Fitting a nanobody to a DUF3617 protein

The surface this nanobody covers on its target, a DUF3617 family protein from Sedimenticola, is a stretch of beta strands rich in methionine and other hydrophobic residues, bordered by loops and a short helix. All structures here are computed, and each effect comes from comparing modelled interfaces rather than from an experiment.

The target sequence: MSVRYAMLASVLLFTMTPAAAEDMQISPGLWEVQITSKMPMLPQPTVKSMQHCFTTGQLSPDKIMENSSNCEFSDVQSSGSELNWKMSCTGHGGSMSGTGHFESAGTSMNGTLLMTMQMQGQQITMEHQWSGKRIGDCP

The starting nanobody: QVQLAESGGGLVQPGGSLRLSCSASGGIFLILEVGWYRQAPGKQRELVASIKLIPLILTNYADSVKGRFTISRDNVEKRVYLEMNNLKPEDTAVYYCNAEVLVFSYWGQGTQVTVSS

Backbone model:
Amino acid sequence: MSVRYAMLASVLLFTMTPAAAEDMQISPGLWEVQITSKMPMLPQPTVKSMQHCFTTGQLSPDKIMENSSNCEFSDVQSSGSELNWKMSCTGHGGSMSGTGHFESAGTSMNGTLLMTMQMQGQQITMEHQWSGKRIGDCP
Amino acid sequence: QVQLAESGGGLVQPGGSLRLSCSASGGIFLILEVGWYRQAPGKQRELVASIKLIPLILTNYADSVKGRFTISRDNVEKRVYLEMNNLKPEDTAVYYCNAEVLVFSYWGQGTQVTVSS
């Protein structure tokens, strides 16, 4: 009388847990950011420096740039140090698509947004590049 | 055609507060940046505050207004505000809203702010 020494063949199920998407993180505070923009109608790139208070450290595309009613974000991929996205905007006889990349090392940041517009049968490309550093606490 | 409208100007005593509002109408595709500028009599127009919307939402302030003025955006109502606190006689000027749409720049007609006792 021997009940229950059935060999259970252990099937190793490789469960691929979905990678949890992390919101991109930066250190909250006052940042100095330089933006370089290339536009086809201008002979030279423009450069602007701006200071901005980030009150939260969690970022998504709609928190880091304009989210107008005519724009949608897609293919959003994020980690604690990187954010990638696509965007699409339509309206007023034109359309725009964009691909963005944003990365941070906690107290430094950089990124790009490449925008392609279709207007009157022509394709126009704009490029924005930025870099920044945390310079202190928000005022 | 894009049209900008400012509101909220007026006469206020020193130490008082005002809130300016800028709204846009017309065929606007994509606004890259909105700015508040001011011009006092006999002076050049100067930047007061700006909010960049693309590629990032970033704000910038003239040194003379840091800590007293706040620029903000209401995405629901599609307006940009300038909240002005602790106003001084030196803040007396016509305040203009500016919007940058691609390579084009649009200006409102301006709103008078007068700080006087």

The binder's CDR2 loop lies across the strands, while CDR1 and CDR3 meet the surrounding loops. Each variant is made from the best design so far, the template, and compared with it.

What does P55T+L102W do? In CDR2, P55 rests on target I35, L113, H128 and W130; in CDR3, L102 meets target M117 and M126. The predicted effect is strongly negative, with no reliable binding pose. Losing proline's rigid ring or adding tryptophan's bulk could be responsible.

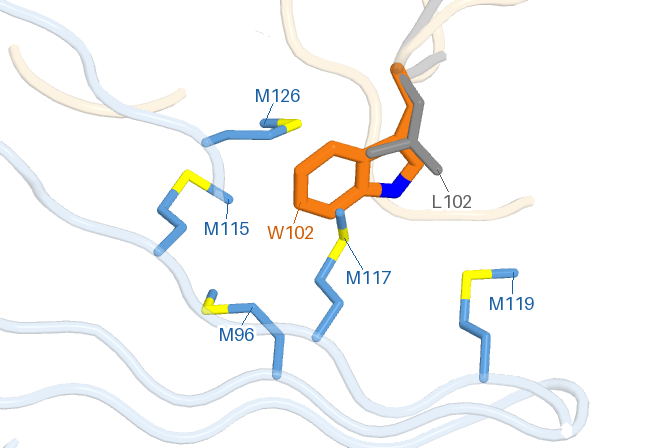
L102W overlaid on the template pose near target M117 and M126, with the old side chain gray, the new one orange and target residues blue. The close-ups each come from a single predicted structure, whose polar contacts are dashed; a bond that most other predictions lack is treated as absent in the text.

How about G26R+L56I? G26 in CDR1 grazes target H92, and L56 in CDR2 sits against target I64, F102 and W130. This pair is predicted to be beneficial and becomes the template. I56 keeps the same partners, R26 finds no steady one, and binder I54 gains target H128, though binder L53 loses its hold on target E66. Isoleucine's branching may suit the hydrophobic site, but neither mutation is tested alone.

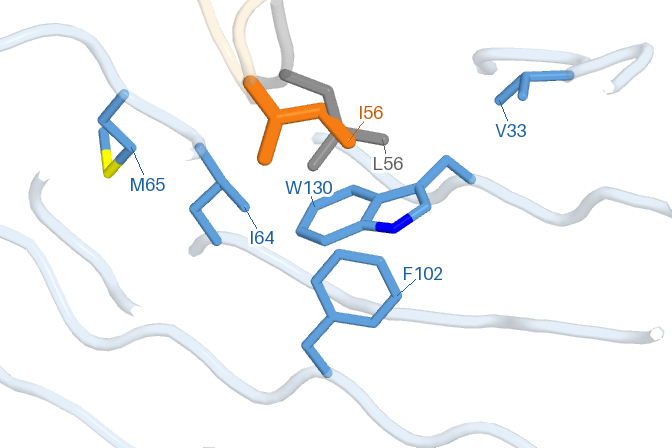
L56I among target I64, F102 and W130.

What follows from L53F+L102S? Binder L53 now has no steady contact, while L102 touches target M41, M117 and M126. Predicted binding is far weaker, and the nanobody cannot be placed confidently. Small, polar serine is plausibly a poor partner for methionines, though F53 may also disturb CDR2.

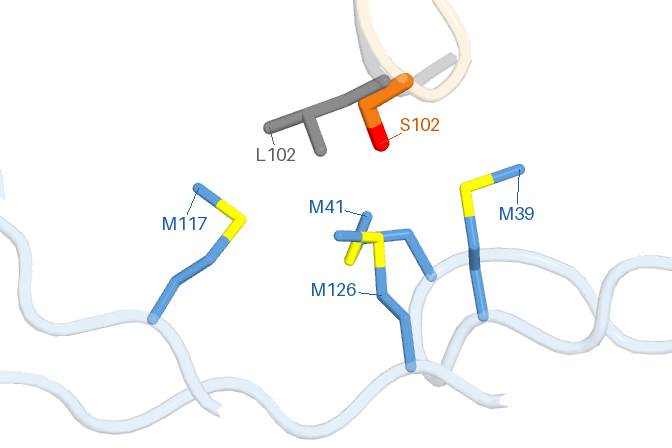
L102S overlaid on the template pose near target M41, M117 and M126.

How does CDR1 take I28S+F29Y? I28 brushes target H92, and F29 lies along target T90, G91 and G94 to M96. The result is a large predicted loss. With no dependable pose, contacts cannot tell us why.

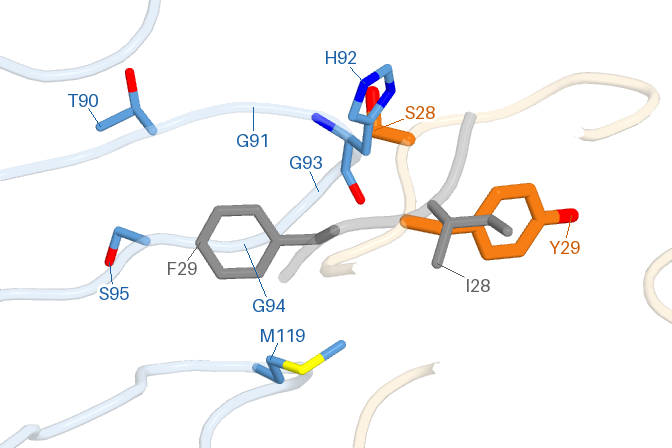
I28S+F29Y overlaid on the template pose beside target T90 to S95.

What about I57S+L58G? Binder I57 touches target I64 and M65, with a backbone hydrogen bond to the former, and L58 covers target V33, I35, M50 and H52. The pair is expected to hurt badly, and no clear pose emerges. Removing both hydrophobic side chains probably sacrifices packing and loosens the loop.

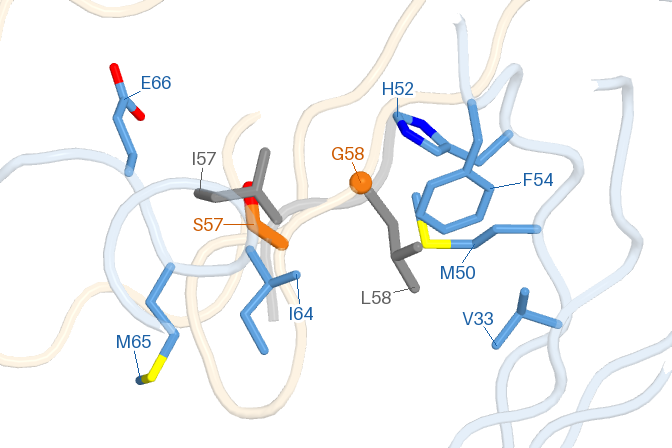
I57S+L58G overlaid on the template pose near target V33, M50, I64 and M65.

Does F29M+L102Y change things? Binder F29 lines the target loop around G91, and L102 meets target M41, M117 and M126. The variant is predicted to be neutral, so the template stays. M29 keeps part of the loop contact, Y102 trades target M117 for M39, and binder L30 gains target M96. These exchanges may roughly cancel.

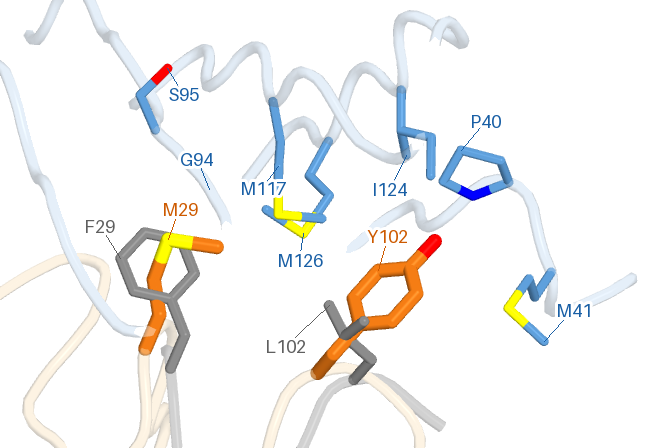
F29M+L102Y with target M41, G94, S95 and M126.

What happens with K52Y+L53E? Binder K52 leans on target I35 and M50, while L53 lacks a steady partner. This is predicted to be strongly deleterious, leaving the pose uncertain. Tyrosine may be too bulky, or glutamate may be repelled by nearby target E66.

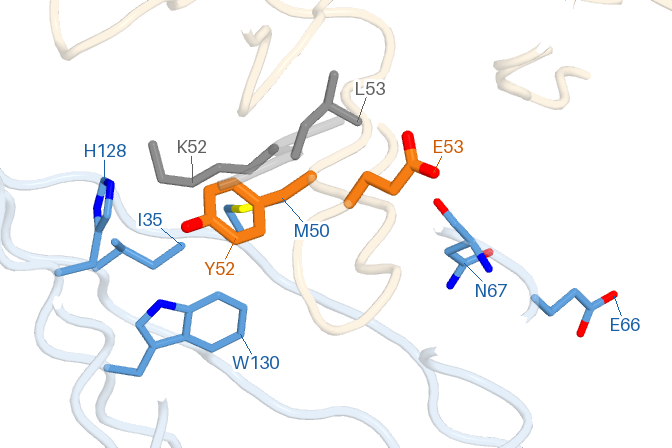
K52Y+L53E with target I35, M50 and E66.

How does I54F+I56Y fare? Binder I54 contacts target M115 and H128, and I56 contacts target I64, F102 and W130. Predicted binding is much weaker, with no settled pose. Two aromatic rings probably overfill space that accommodates isoleucines.

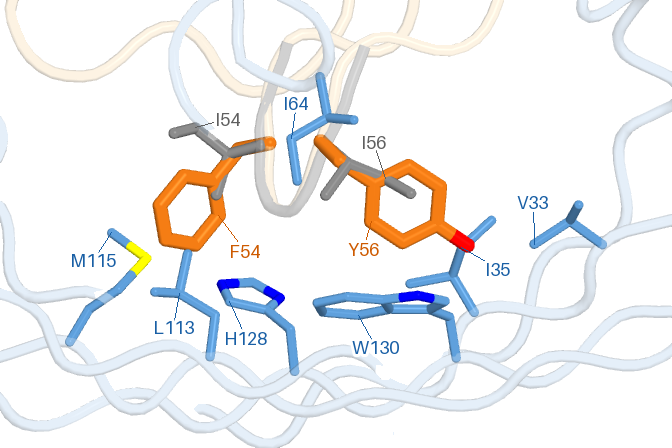
I54F+I56Y overlaid on the template pose near target I64, M115, H128 and W130.

And E100D+V103F in CDR3? E100 has no steady contact, while V103 rests on target M41 and L42. A large predicted loss follows. The pose shifts: F103 lands on target I64, D100 has no steady partner, and binder I56 loses target F102. The larger ring may not fit where valine sits.

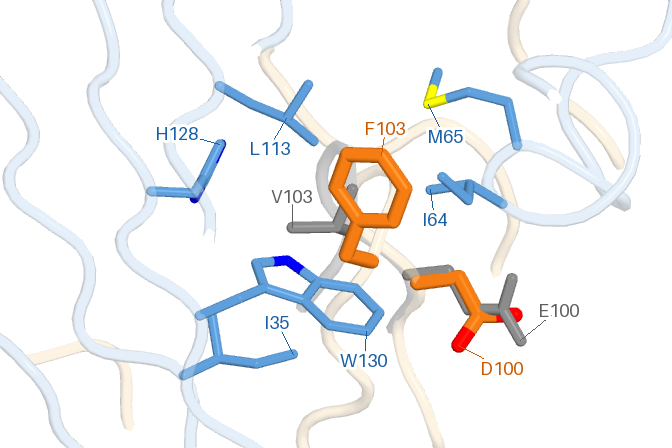
E100D+V103F near target I64, M65 and W130, with the template overlaid on the variant's pose.

What comes of K52L+S105N? Binder K52 lies on target I35 and M50, and S105 in CDR3 makes no lasting contact. The predicted effect is positive, and both mutations enter the template. L52 keeps lysine's partners, while N105 stays free. Binder L30 and L58 gain target M96 and F54 respectively, and framework R73 forms a salt bridge with target E66. Leucine plausibly supplies the packing without putting a positive charge near target K48, though N105 may contribute.

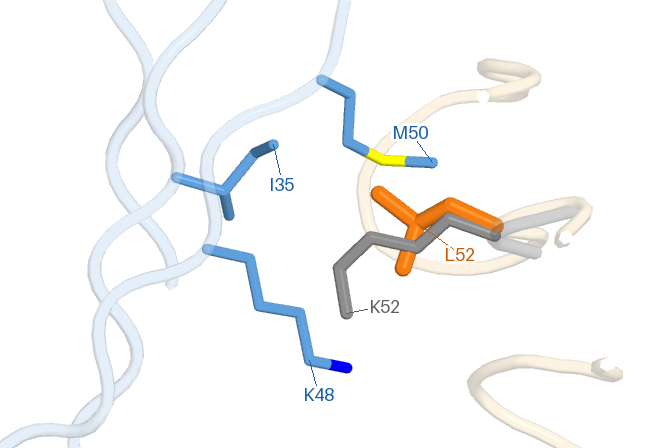
K52L beside target I35, K48 and M50.

Where does L32V+L58K lead? Binder L32 skims target M39, and L58 nestles among target V33, I35, M50, H52 and F54. The pair is predicted to be highly deleterious, and no trustworthy pose remains. Burying lysine's charge in this largely nonpolar patch is the likelier cause.

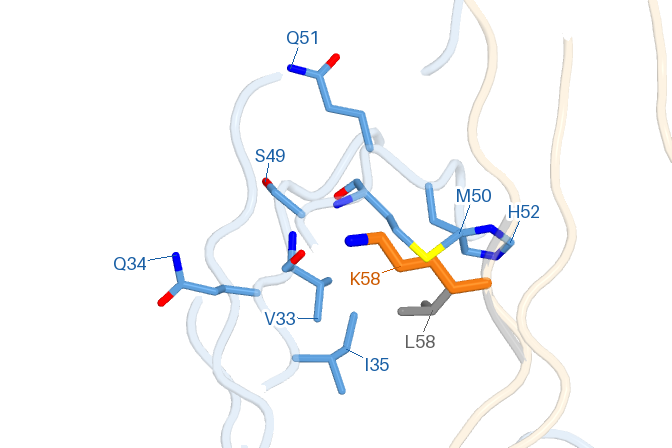
L58K overlaid on the template pose near target V33, I35, M50 and H52.

What is the effect of F29L+L52F? Binder F29 runs along the target's C89 to M96 segment, and L52 touches target I35 and M50. Predicted binding is far weaker. L29 loses target M96, F52 adds target K48, and binder L58 loses target I35. The new ring might crowd its neighbours, but these modest changes do not fully explain so large a drop.

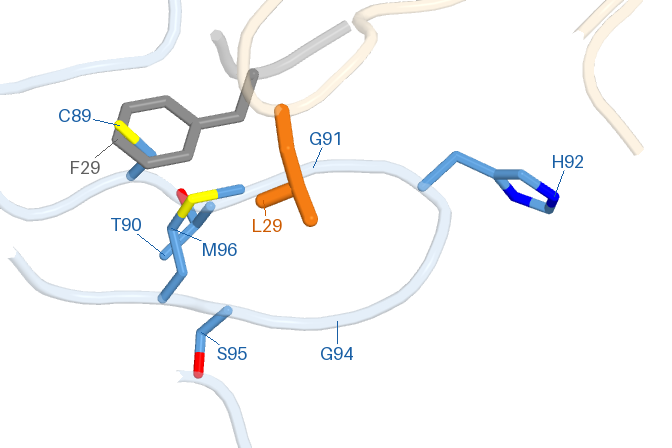
F29L beside target C89, G91 and M96, with the template overlaid on the variant's pose.

Does G27L+L30H make a difference? In CDR1, G27 lightly touches target H92, and L30 meets target M96, M115 and M117. The predicted effect is neutral, and neither mutation is kept. L27 grazes target N70, while H30 exchanges target M115 for M119, suggesting some latitude here.

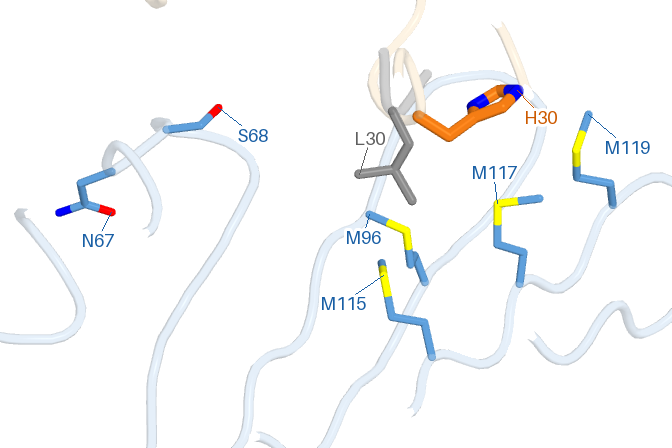
L30H among target M96, M115, M117 and M119.

How does CDR2 respond to L53R+L58M? L53 only brushes target M65 and E66, whereas L58 fills the patch around target V33 and M50. The predicted loss is large, with no convincing pose. Flexible methionine may fit less well, or L53 may matter more to loop shape than its contacts suggest.

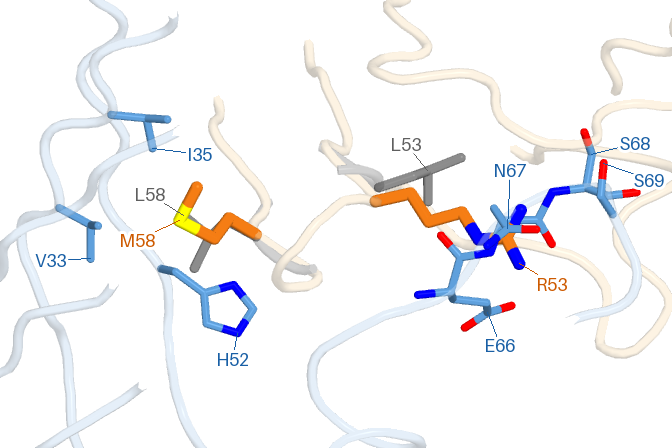
L53R+L58M overlaid on the template pose near target V33, I35, H52 and E66.

What does I28N+F29Y bring? Binder I28 grazes target H92, and F29 lies along the target's C89 to M96 segment. Predicted binding is stronger, making this the template. N28 packs against target N70, Y29 only skims target N70 and H92, and binder E33 regains packing with target K48. Since F29Y also appears in a large predicted loss alongside I28S, the difference may lie in asparagine's fit to this polar edge or in the changed template.

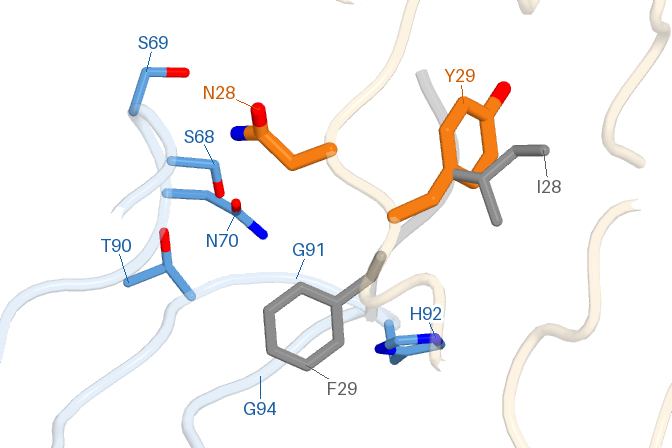
I28N+F29Y with target N70, G91 and H92.

What of L53R+I56V? Binder L53 just reaches target E66, and I56 sits against target I64, F102 and W130. These mutations are expected to hurt severely, and the pose is unresolved. Valine may underfill the site, but L53R also occurs in an earlier large predicted loss and could be responsible.

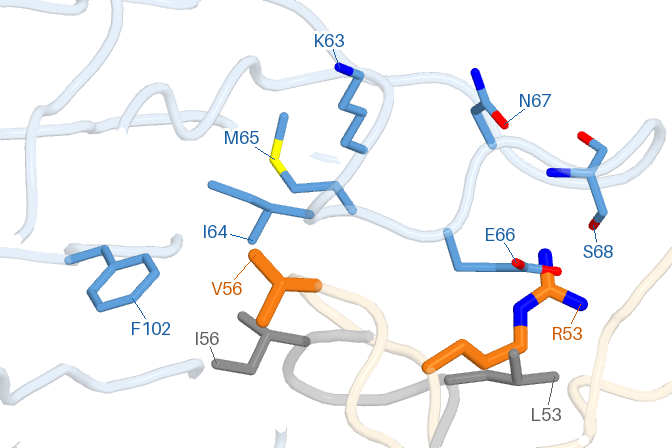
L53R+I56V overlaid on the template pose near target I64, E66 and F102.

How does L32S+L102Y compare? Binder L32 brushes target M39, and L102 contacts target H92, M117 and M126. The predicted effect is negative, so the template stands. S32 has no steady partner and Y102 retains only target M117, although binder N28 gains a backbone hydrogen bond to target H92. L102Y is part of an earlier neutral pair, so the cost may come from serine or from tyrosine's altered surroundings.

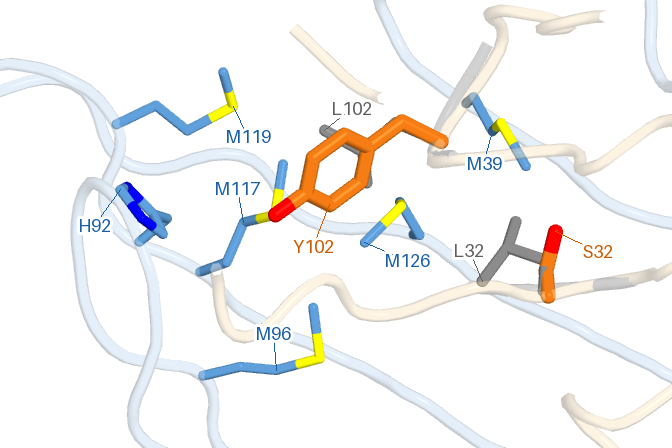
L32S+L102Y with target M39, H92, M117 and M126.

The best design overall is G26R+I28N+F29Y+K52L+L56I+S105N, with a confidently modelled interface and far stronger predicted binding than the start.

Its sequence: QVQLAESGGGLVQPGGSLRLSCSASRGNYLILEVGWYRQAPGKQRELVASILLIPIILTNYADSVKGRFTISRDNVEKRVYLEMNNLKPEDTAVYYCNAEVLVFNYWGQGTQVTVSS

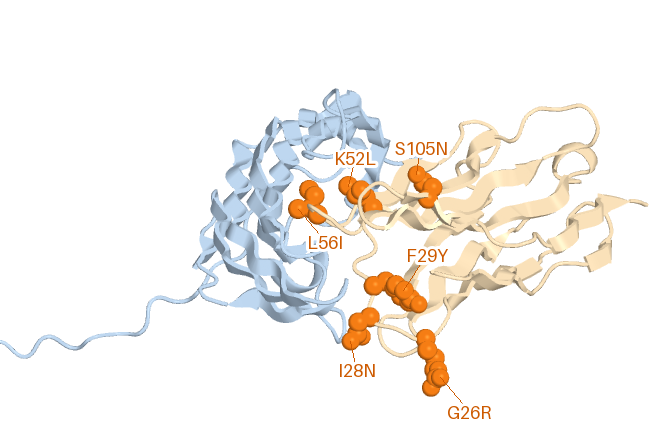
The final complex, with the target pale blue, the binder pale orange and side chains that differ from the start as orange spheres.

The predictions favor a binder built around a hydrophobic CDR2 with medium-sized side chains. L52 and L58 cover the target strands around M50, I54 and P55 meet target H128, and I56 lies against target I64, F102 and W130. Hydrogen bonds from the I57 backbone to target I64 and from T59 to target H52 hold the loop in place. On either side, binder L30, L102 and V103 offer aliphatic surfaces to target methionines.

Around that core, the favored design is polar. Binder N28 meets target N70, binder E33 and E100 form salt bridges with target K48, and binder R73 pairs with target E66.

Because every variant carries two mutations, rules for single positions remain inferences. Still, the predictions argue against aromatic rings at binder positions 52, 54, 56 and 103, and against shrinking or charging the hydrophobic residues from 55 to 58. They also favor keeping leucine at 53 and 58, since every variant that replaces either shows a large predicted loss.